A small helical binder facing a surface of strands and loops has a chemical problem to solve: it must cover the exposed nonpolar side chains while finding partners for the charged and polar groups among them. The target here was a DUF3168 domain-containing protein from Bacteroidota, and the binder was an 87-residue miniprotein. All structures and effects described were computed, with each design judged at its predicted interface, and none was measured.

Target sequence: MKKTGSTFEKEVFQLIRDSPLKTAISGGIYRDGMRPFNSHQEDAIVSFLTGIDGQFQRGIVNINIFIPDIEFGGQNRVKNIARCNQIEELCQGVISSLKKDGYRFSLDSLIQTFKAEETDQHFVNVKLRFDYVTF

Starting binder: QEMTPDQREYYALLAAYQRDPTEENRRRLVAFARQQSEEDREAQKANIFAGSDRDGWGDFSREAGQQNYRLNQQYNQQQQQRHQQHQ

Folding the sequences together gives this model.
Amino acid sequence: MKKTGSTFEKEVFQLIRDSPLKTAISGGIYRDGMRPFNSHQEDAIVSFLTGIDGQFQRGIVNINIFIPDIEFGGQNRVKNIARCNQIEELCQGVISSLKKDGYRFSLDSLIQTFKAEETDQHFVNVKLRFDYVTF
Amino acid sequence: QEMTPDQREYYALLAAYQRDPTEENRRRLVAFARQQSEEDREAQKANIFAGSDRDGWGDFSREAGQQNYRLNQQYNQQQQQRHQQHQ
Repeated sequence: MKKTGSTFEKEVFQLIRDSPLKTAISGGIYRDGMRPFNSHQEDAIVSFLTGIDGQFQRGIVNINIFIPDIEFGGQNRVKNIARCNQIEELCQGVISSLKKDGYRFSLDSLIQTFKAEETDQHFVNVKLRFDYVTF
Repeated sequence: QEMTPDQREYYALLAAYQRDPTEENRRRLVAFARQQSEEDREAQKANIFAGSDRDGWGDFSREAGQQNYRLNQQYNQQQQQRHQQHQ
């Protein structure tokens, strides 16, 4: 049975929520638009970005894991490099272990960290490709 | 295990600061972290325009990169605006 983008987002969200990422981060795992305002926690945001219909439905679901910047000596909030590296490695393992009947998962790009501009955060970016068998 | 040269340098600077928290050691650590953030900004720009047509995903990957960038900008701006309004 064919699915919609909202269903793909929900199902990937459920997989990520049930993964080791849930217990590894200080905050929560949320669907697009549901991250609490003013959060200073490590939160993961799962968003369906785009997809194509066909014999297989294929698309990209994005997972961004926000990591607050840190201070040294009570000054200068900067990238928490060690934490970002930890989360990148964790996400590599989480993605390679994802399984769900009818799905094939792969990475669209390397897992890497970007700067959340004009905030004191960085985020680990996971672009997850899916191919779904519709019959 | 398979640390990159940058990772090894960061952890060396971090360890030096943790053993001896002088202003010089702090500034070296902070300067390195700021440089890494600049590389992250450049990587993000490159990621927006990245794509390959080899397996039929090229235009799709580029569209997703653009949407991801716009989505992250919206989240960052909303969080910043609300934080300022509540302070």

In the starting model, the binder's first two helices lay against the target's Phe72, Ile81 and Phe114, while the third ran across the strands bearing Leu49, Ile60 and Phe123. Each variant was built on the best design so far and compared with it.

The first variant combined W57F, F60L and Q79R, and was predicted to stabilize the complex. In the binder's third helix, Phe57 kept tryptophan's contacts with target Arg58, Ile60 and Arg129 and added Asp131, while Leu60 covered a narrower patch than phenylalanine had. Arg79 hydrogen-bonded to the target backbone at Phe37 and Ser39 instead of Asn38, despite the nearby positive charge of target Arg35. The binder's loop also gained hydrogen bonds to target Arg129, so the smaller side chains may have let it settle closer. All three replacements were kept.

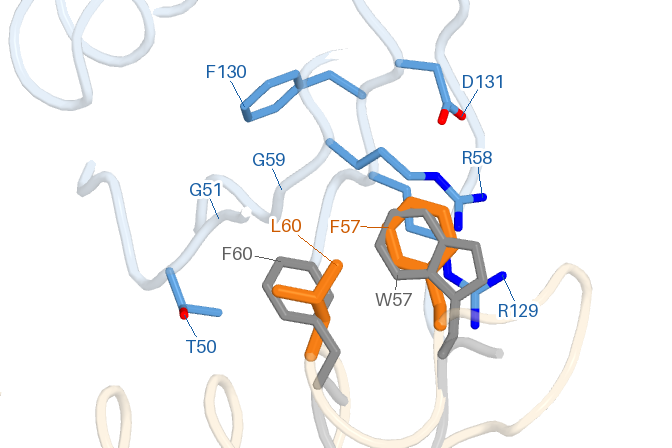
W57F and F60L near target Arg58, Arg129 and Asp131, with old side chains gray, new ones orange and target residues blue. Throughout, dashed lines are the polar contacts of just the one model drawn; the discussion ignores those that don't recur across predictions.

Next came R41S and G65N, which also stabilized the modelled complex. Arg41, in the binder's second helix, had formed a salt bridge with target Glu117 but sat close to target Lys115. Serine kept a hydrogen bond to Glu117 and presumably relieved the repulsion. Asn65 rested against target Lys127, which glycine had hardly reached. Both were carried forward.

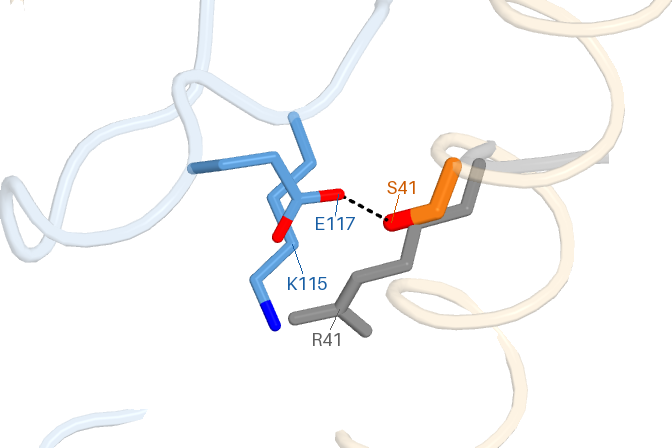
R41S beside target Lys115 and Glu117.

L14F, A64F and L71F together were predicted to destabilize the complex greatly. Phe14 met target Phe72 as leucine had, and Phe71 found no lasting partner. Binder Ala64 had nestled against target Leu49 and Ile60, but phenylalanine lay against Lys127 instead, and the binder's loop lost its hydrogen bonds to target Arg129. A ring may have been too bulky where helix met sheet. The variant was discarded.

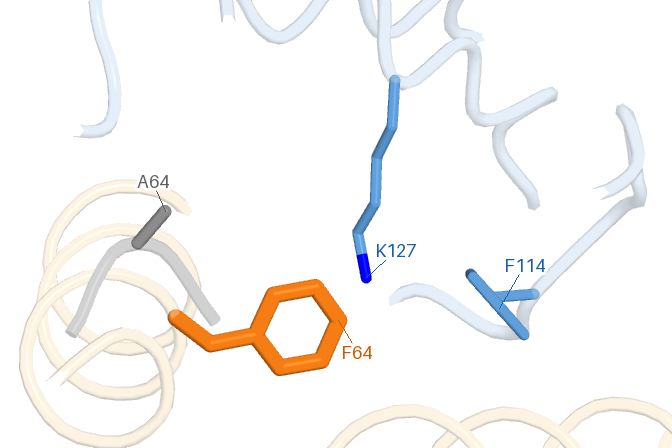
A64F near target Phe114 and Lys127, with the old binder superimposed on the new pose.

With Q7N, A43W and N72L, predicted stability fell. Binder Asn7 gained a hydrogen bond to target Asn85, and Leu72 traded one with target Asn64 for contact with Phe66. Trp43 touched target Phe114, as alanine had, but binder Asn47 lost that ring and Asp40 lost target Thr113. Tryptophan may have crowded its neighbors, and none of the three was kept.

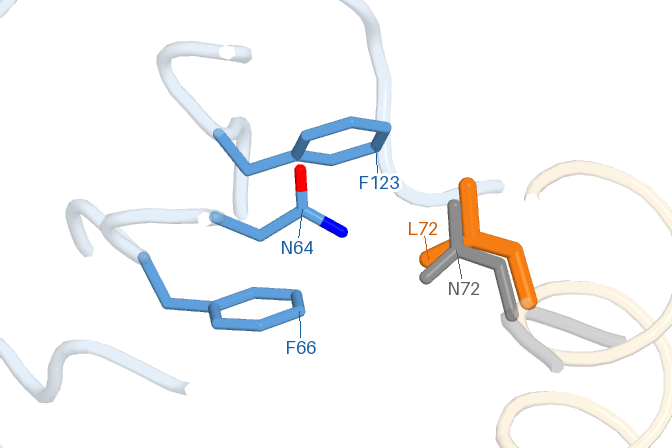
N72L among target Asn64, Phe66 and Phe123.

Combining R26Y, N72L and R82K left predicted stability about the same. Binder Tyr26 hydrogen-bonded to the target's Phe72 backbone and Asn76, in place of arginine's bond to Gln75, but binder Tyr17 lost its hold on that loop. Leu72 again reached target Phe66, and Lys82 touched target Phe37 as arginine had. Gains and losses seemed to cancel, and the best design so far stood.

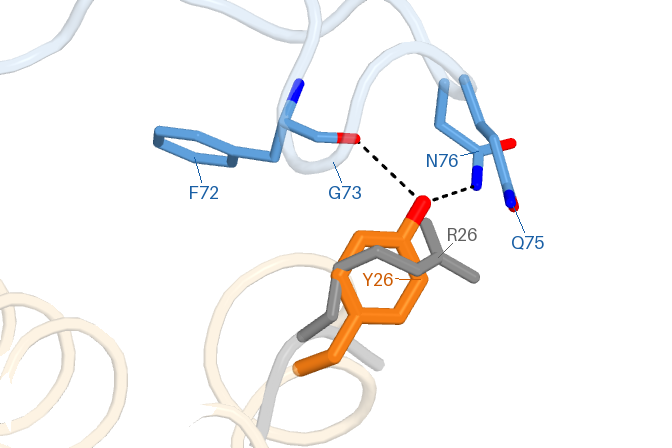
R26Y beside target Phe72, Gly73, Gln75 and Asn76.

The pair R54A and N76Q was predicted to destabilize the complex. Alanine removed a positive charge near target Arg129, but also the hydrogen bonds from binder Arg54 to the target backbone at Leu107 and Asp108, which may have mattered more. Gln76 kept asparagine's bond to the target's Glu117 backbone while leaving Thr119. Both were dropped.

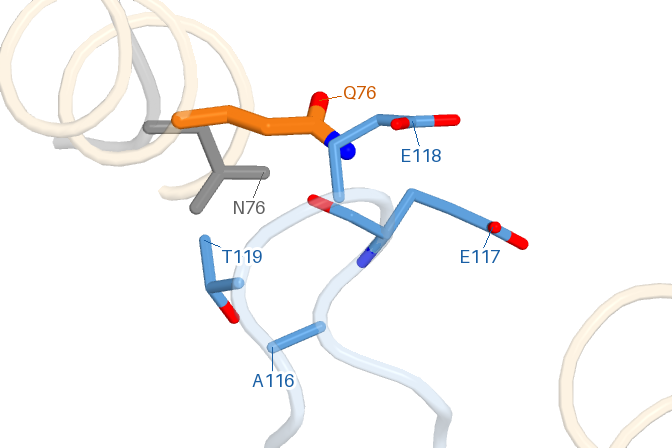
N76Q beside target Glu117, Glu118 and Thr119.

A large predicted destabilization followed G56E and R79L. Glu56, in the binder's loop, formed a salt bridge with target Arg58, yet nearby loop residues lost hydrogen bonds to target Arg129 and Leu107. Glycine may have permitted a bend that glutamate resisted. Leu79 touched target Phe37 and Asn38 but could not replace arginine's hydrogen bonds to the backbone there. Neither was retained.

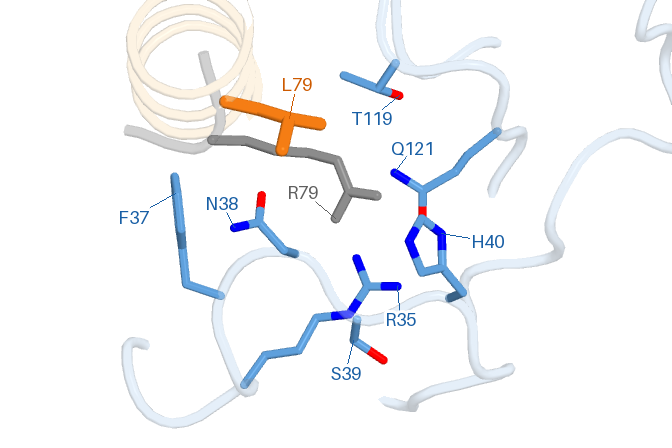
R79L beside target Arg35, Phe37, Asn38, Ser39 and Thr119.

S52N, N72V and N76S were predicted to stabilize the complex. Binder Asn52 gave up serine's side-chain bond to target Arg129, kept the backbone one, and bonded to the target's Asp108 backbone, which binder Arg54 released. Val72 exchanged a hydrogen bond to target Asn64 for nonpolar contact with Ala116, while staying against Phe123. Ser76 still bonded to the target's Glu117 backbone. Compact side chains may have suited this stretch of the third helix, and the variant became the best design so far.

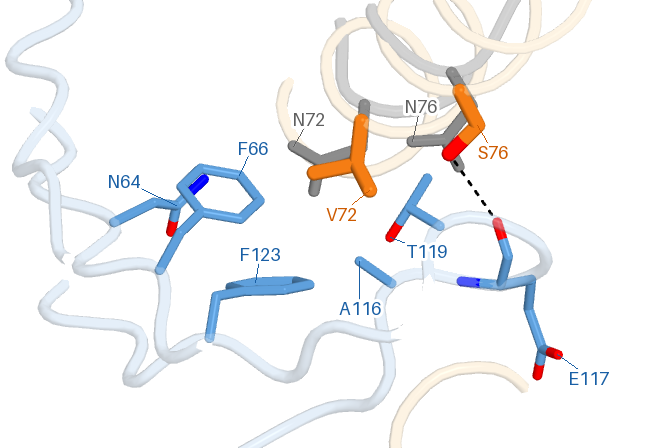
N72V and N76S near target Asn64, Ala116, Glu117 and Phe123.

Introducing D40E, E63A and A64V destabilized the predicted complex. Binder Glu40 preserved the salt bridge with target Lys79 but lost aspartate's contacts with Thr113, Phe114 and His122, suggesting that length mattered as well as charge. Ala63 no longer reached target Thr50, and Val64 shifted from target Leu49 toward Asn62 and Lys127. The set was rejected.

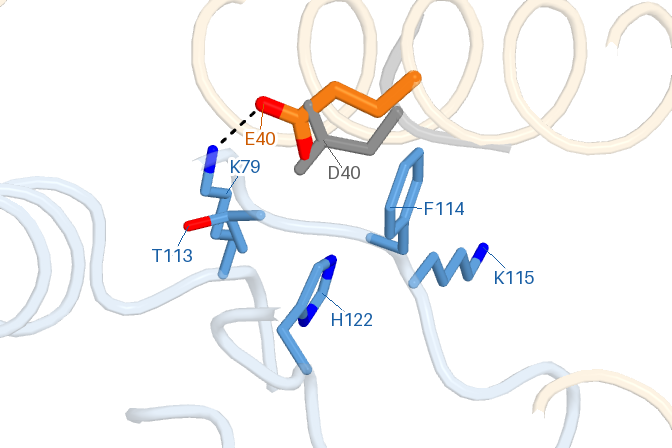
D40E among target Lys79, Thr113, Phe114 and His122.

A43V with N47E made little difference to predicted stability. Binder Val43 stayed against target Phe114, while Glu47 left that ring to hydrogen-bond with target Gln112. Binder Asp40 lost some packing, which may have offset the new bond. Neither replacement was adopted.

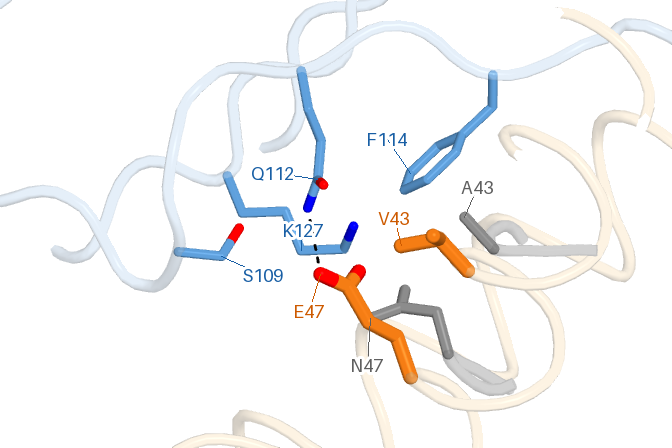
A43V and N47E near target Gln112, Phe114 and Lys127.

The variant carrying Q7R, N47Q and F57W was predicted to be about as stable as the best design so far. Binder Arg7 formed salt bridges with target Glu88 and Glu89, beyond glutamine's reach, and Gln47 kept the contact with target Phe114. Trp57 covered much the same surface as phenylalanine, except for target Asp131, while binder Asp55 lost a backbone bond to target Arg58. The added salt bridges came with no net gain, and nothing was carried forward.

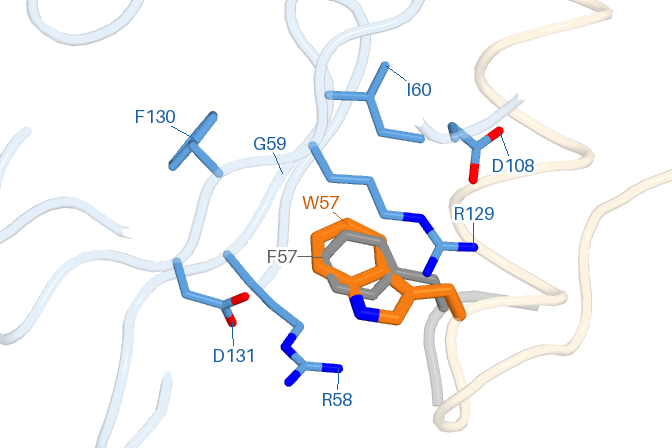
F57W beside target Arg58, Ile60, Arg129 and Asp131.

V30Q, A64R and R82Y were predicted to destabilize the complex severely. No reliable binding pose emerged, so only the old contacts offered clues. Binder Val30 had touched target Phe72 and Asn76, and Arg82 had only grazed target Phe37. A long, charged arginine plausibly fitted poorly where binder Ala64 had met target Leu49 and Ile60. The variant was set aside.

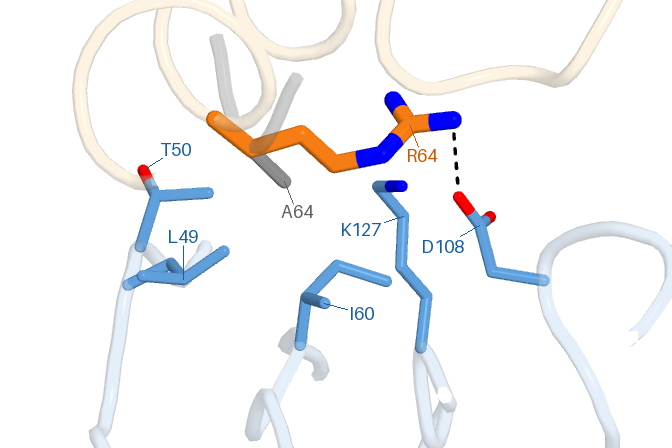
A64R near target Leu49, Ile60 and Lys127.

For Y10F, Q44I and N65M, the prediction was again a large destabilization, with the binder's placement uncertain. Binder Tyr10 had lain against target Ile81 and Ala82, and Gln44 against target Phe114 and Phe123. Asn65 had by then been hydrogen-bonding to target Lys127, which methionine could hardly reproduce. Each replacement removed a polar group, but the contacts did not reveal which was costly, and none was kept.

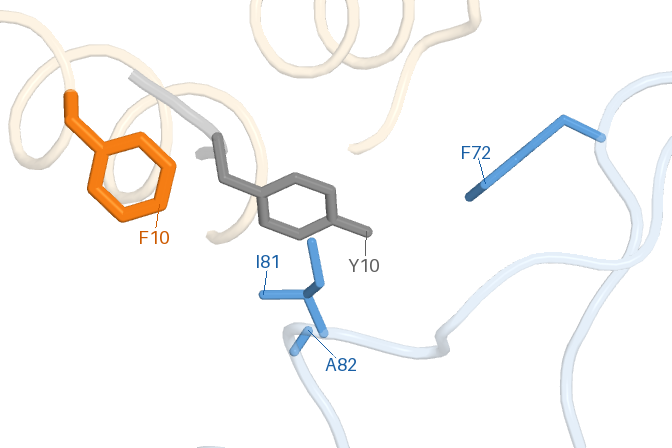
Y10F near target Phe72, Ile81 and Ala82, with the variant superimposed on the earlier design's pose.

Predicted stability dropped sharply with R34L, S76Q and R79Q, and this pose too was unreliable. Binder Arg34 had touched target Asn76, while Ser76 and Arg79 had bonded to the backbones of two target loops. As in earlier variants, lengthening position 76 or removing Arg79 accompanied a loss, though neither was tested alone. All three were discarded.

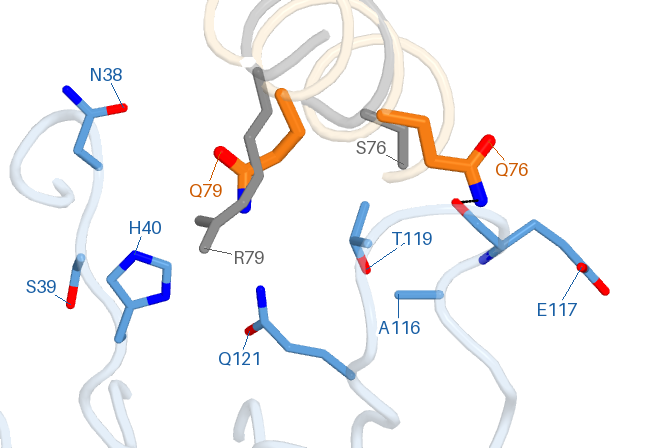
S76Q and R79Q near target Asn38, Ser39, Glu117 and Thr119.

L14I, L29I and R82L neither stabilized nor destabilized the modelled complex appreciably. Both isoleucines kept the leucines' contact with target Phe72, although binder Tyr17 and Val30 lost theirs. Leu82 lay against target Phe37 and Asn38, where arginine had made little contact, perhaps compensating. The best design so far was unchanged.

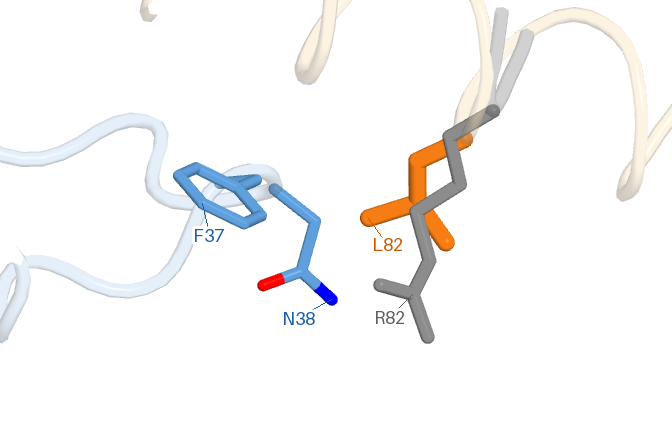
R82L beside target Phe37 and Asn38.

N52Y, S61N and Y75V were predicted to destabilize the complex strongly. Binder Tyr52 lost asparagine's bonds to target Asp108 and Arg129, whereas Asn61 kept serine's bond to Asp108. Binder Tyr75 had both lain against and hydrogen-bonded to target Arg35 and Phe37, and valine was too short and nonpolar to do the same. Two anchors thus appeared to go at once, and the variant was rejected.

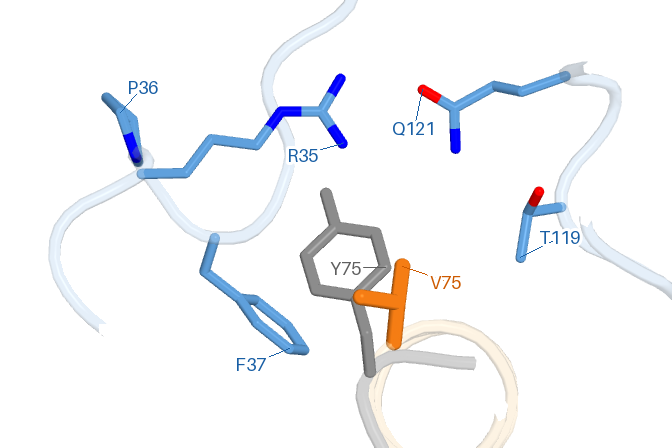
Y75V near target Arg35, Phe37, Thr119 and Gln121.

The best design overall carried R41S, S52N, W57F, F60L, G65N, N72V, N76S and Q79R. Its interface was modelled with confidence, and it was predicted to form a far more stable complex than the starting binder.

Final binder: QEMTPDQREYYALLAAYQRDPTEENRRRLVAFARQQSEEDSEAQKANIFAGNDRDGFGDLSREANQQNYRLVQQYSQQRQQRHQQHQ

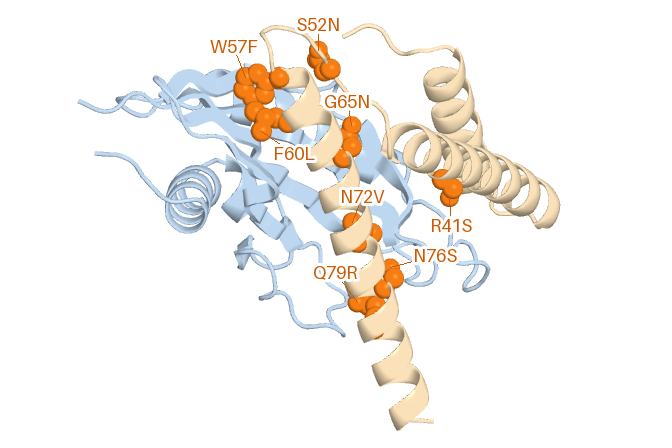
The whole final complex, with the target pale blue, the binder pale orange and the side chains that differ from the start as orange spheres.

Because replacements always came in groups, the preferences at single positions remained inferences. The predictions favored nonpolar cover for target Phe72, from binder positions 14, 17, 29 and 30, and for target Ile81, from Tyr10 and Phe32. Over the target's strands they favored an aromatic ring at binder position 57, leucine at 60, alanine at 64 and valine at 72.

Among the binder's polar residues, they favored Asp40 against target Lys79, uncharged Ser41 beside target Glu117, and Asn65 against target Lys127. Hydrogen bonds to the target's backbone recurred throughout, from binder Asn52, Arg54, Tyr75, Ser76 and Arg79. The predictions disfavored variants that enlarged binder Ala64, placed glutamine at 76, replaced Gly56 or removed those backbone-binding groups, and a new salt bridge did not help when existing contacts were lost alongside it.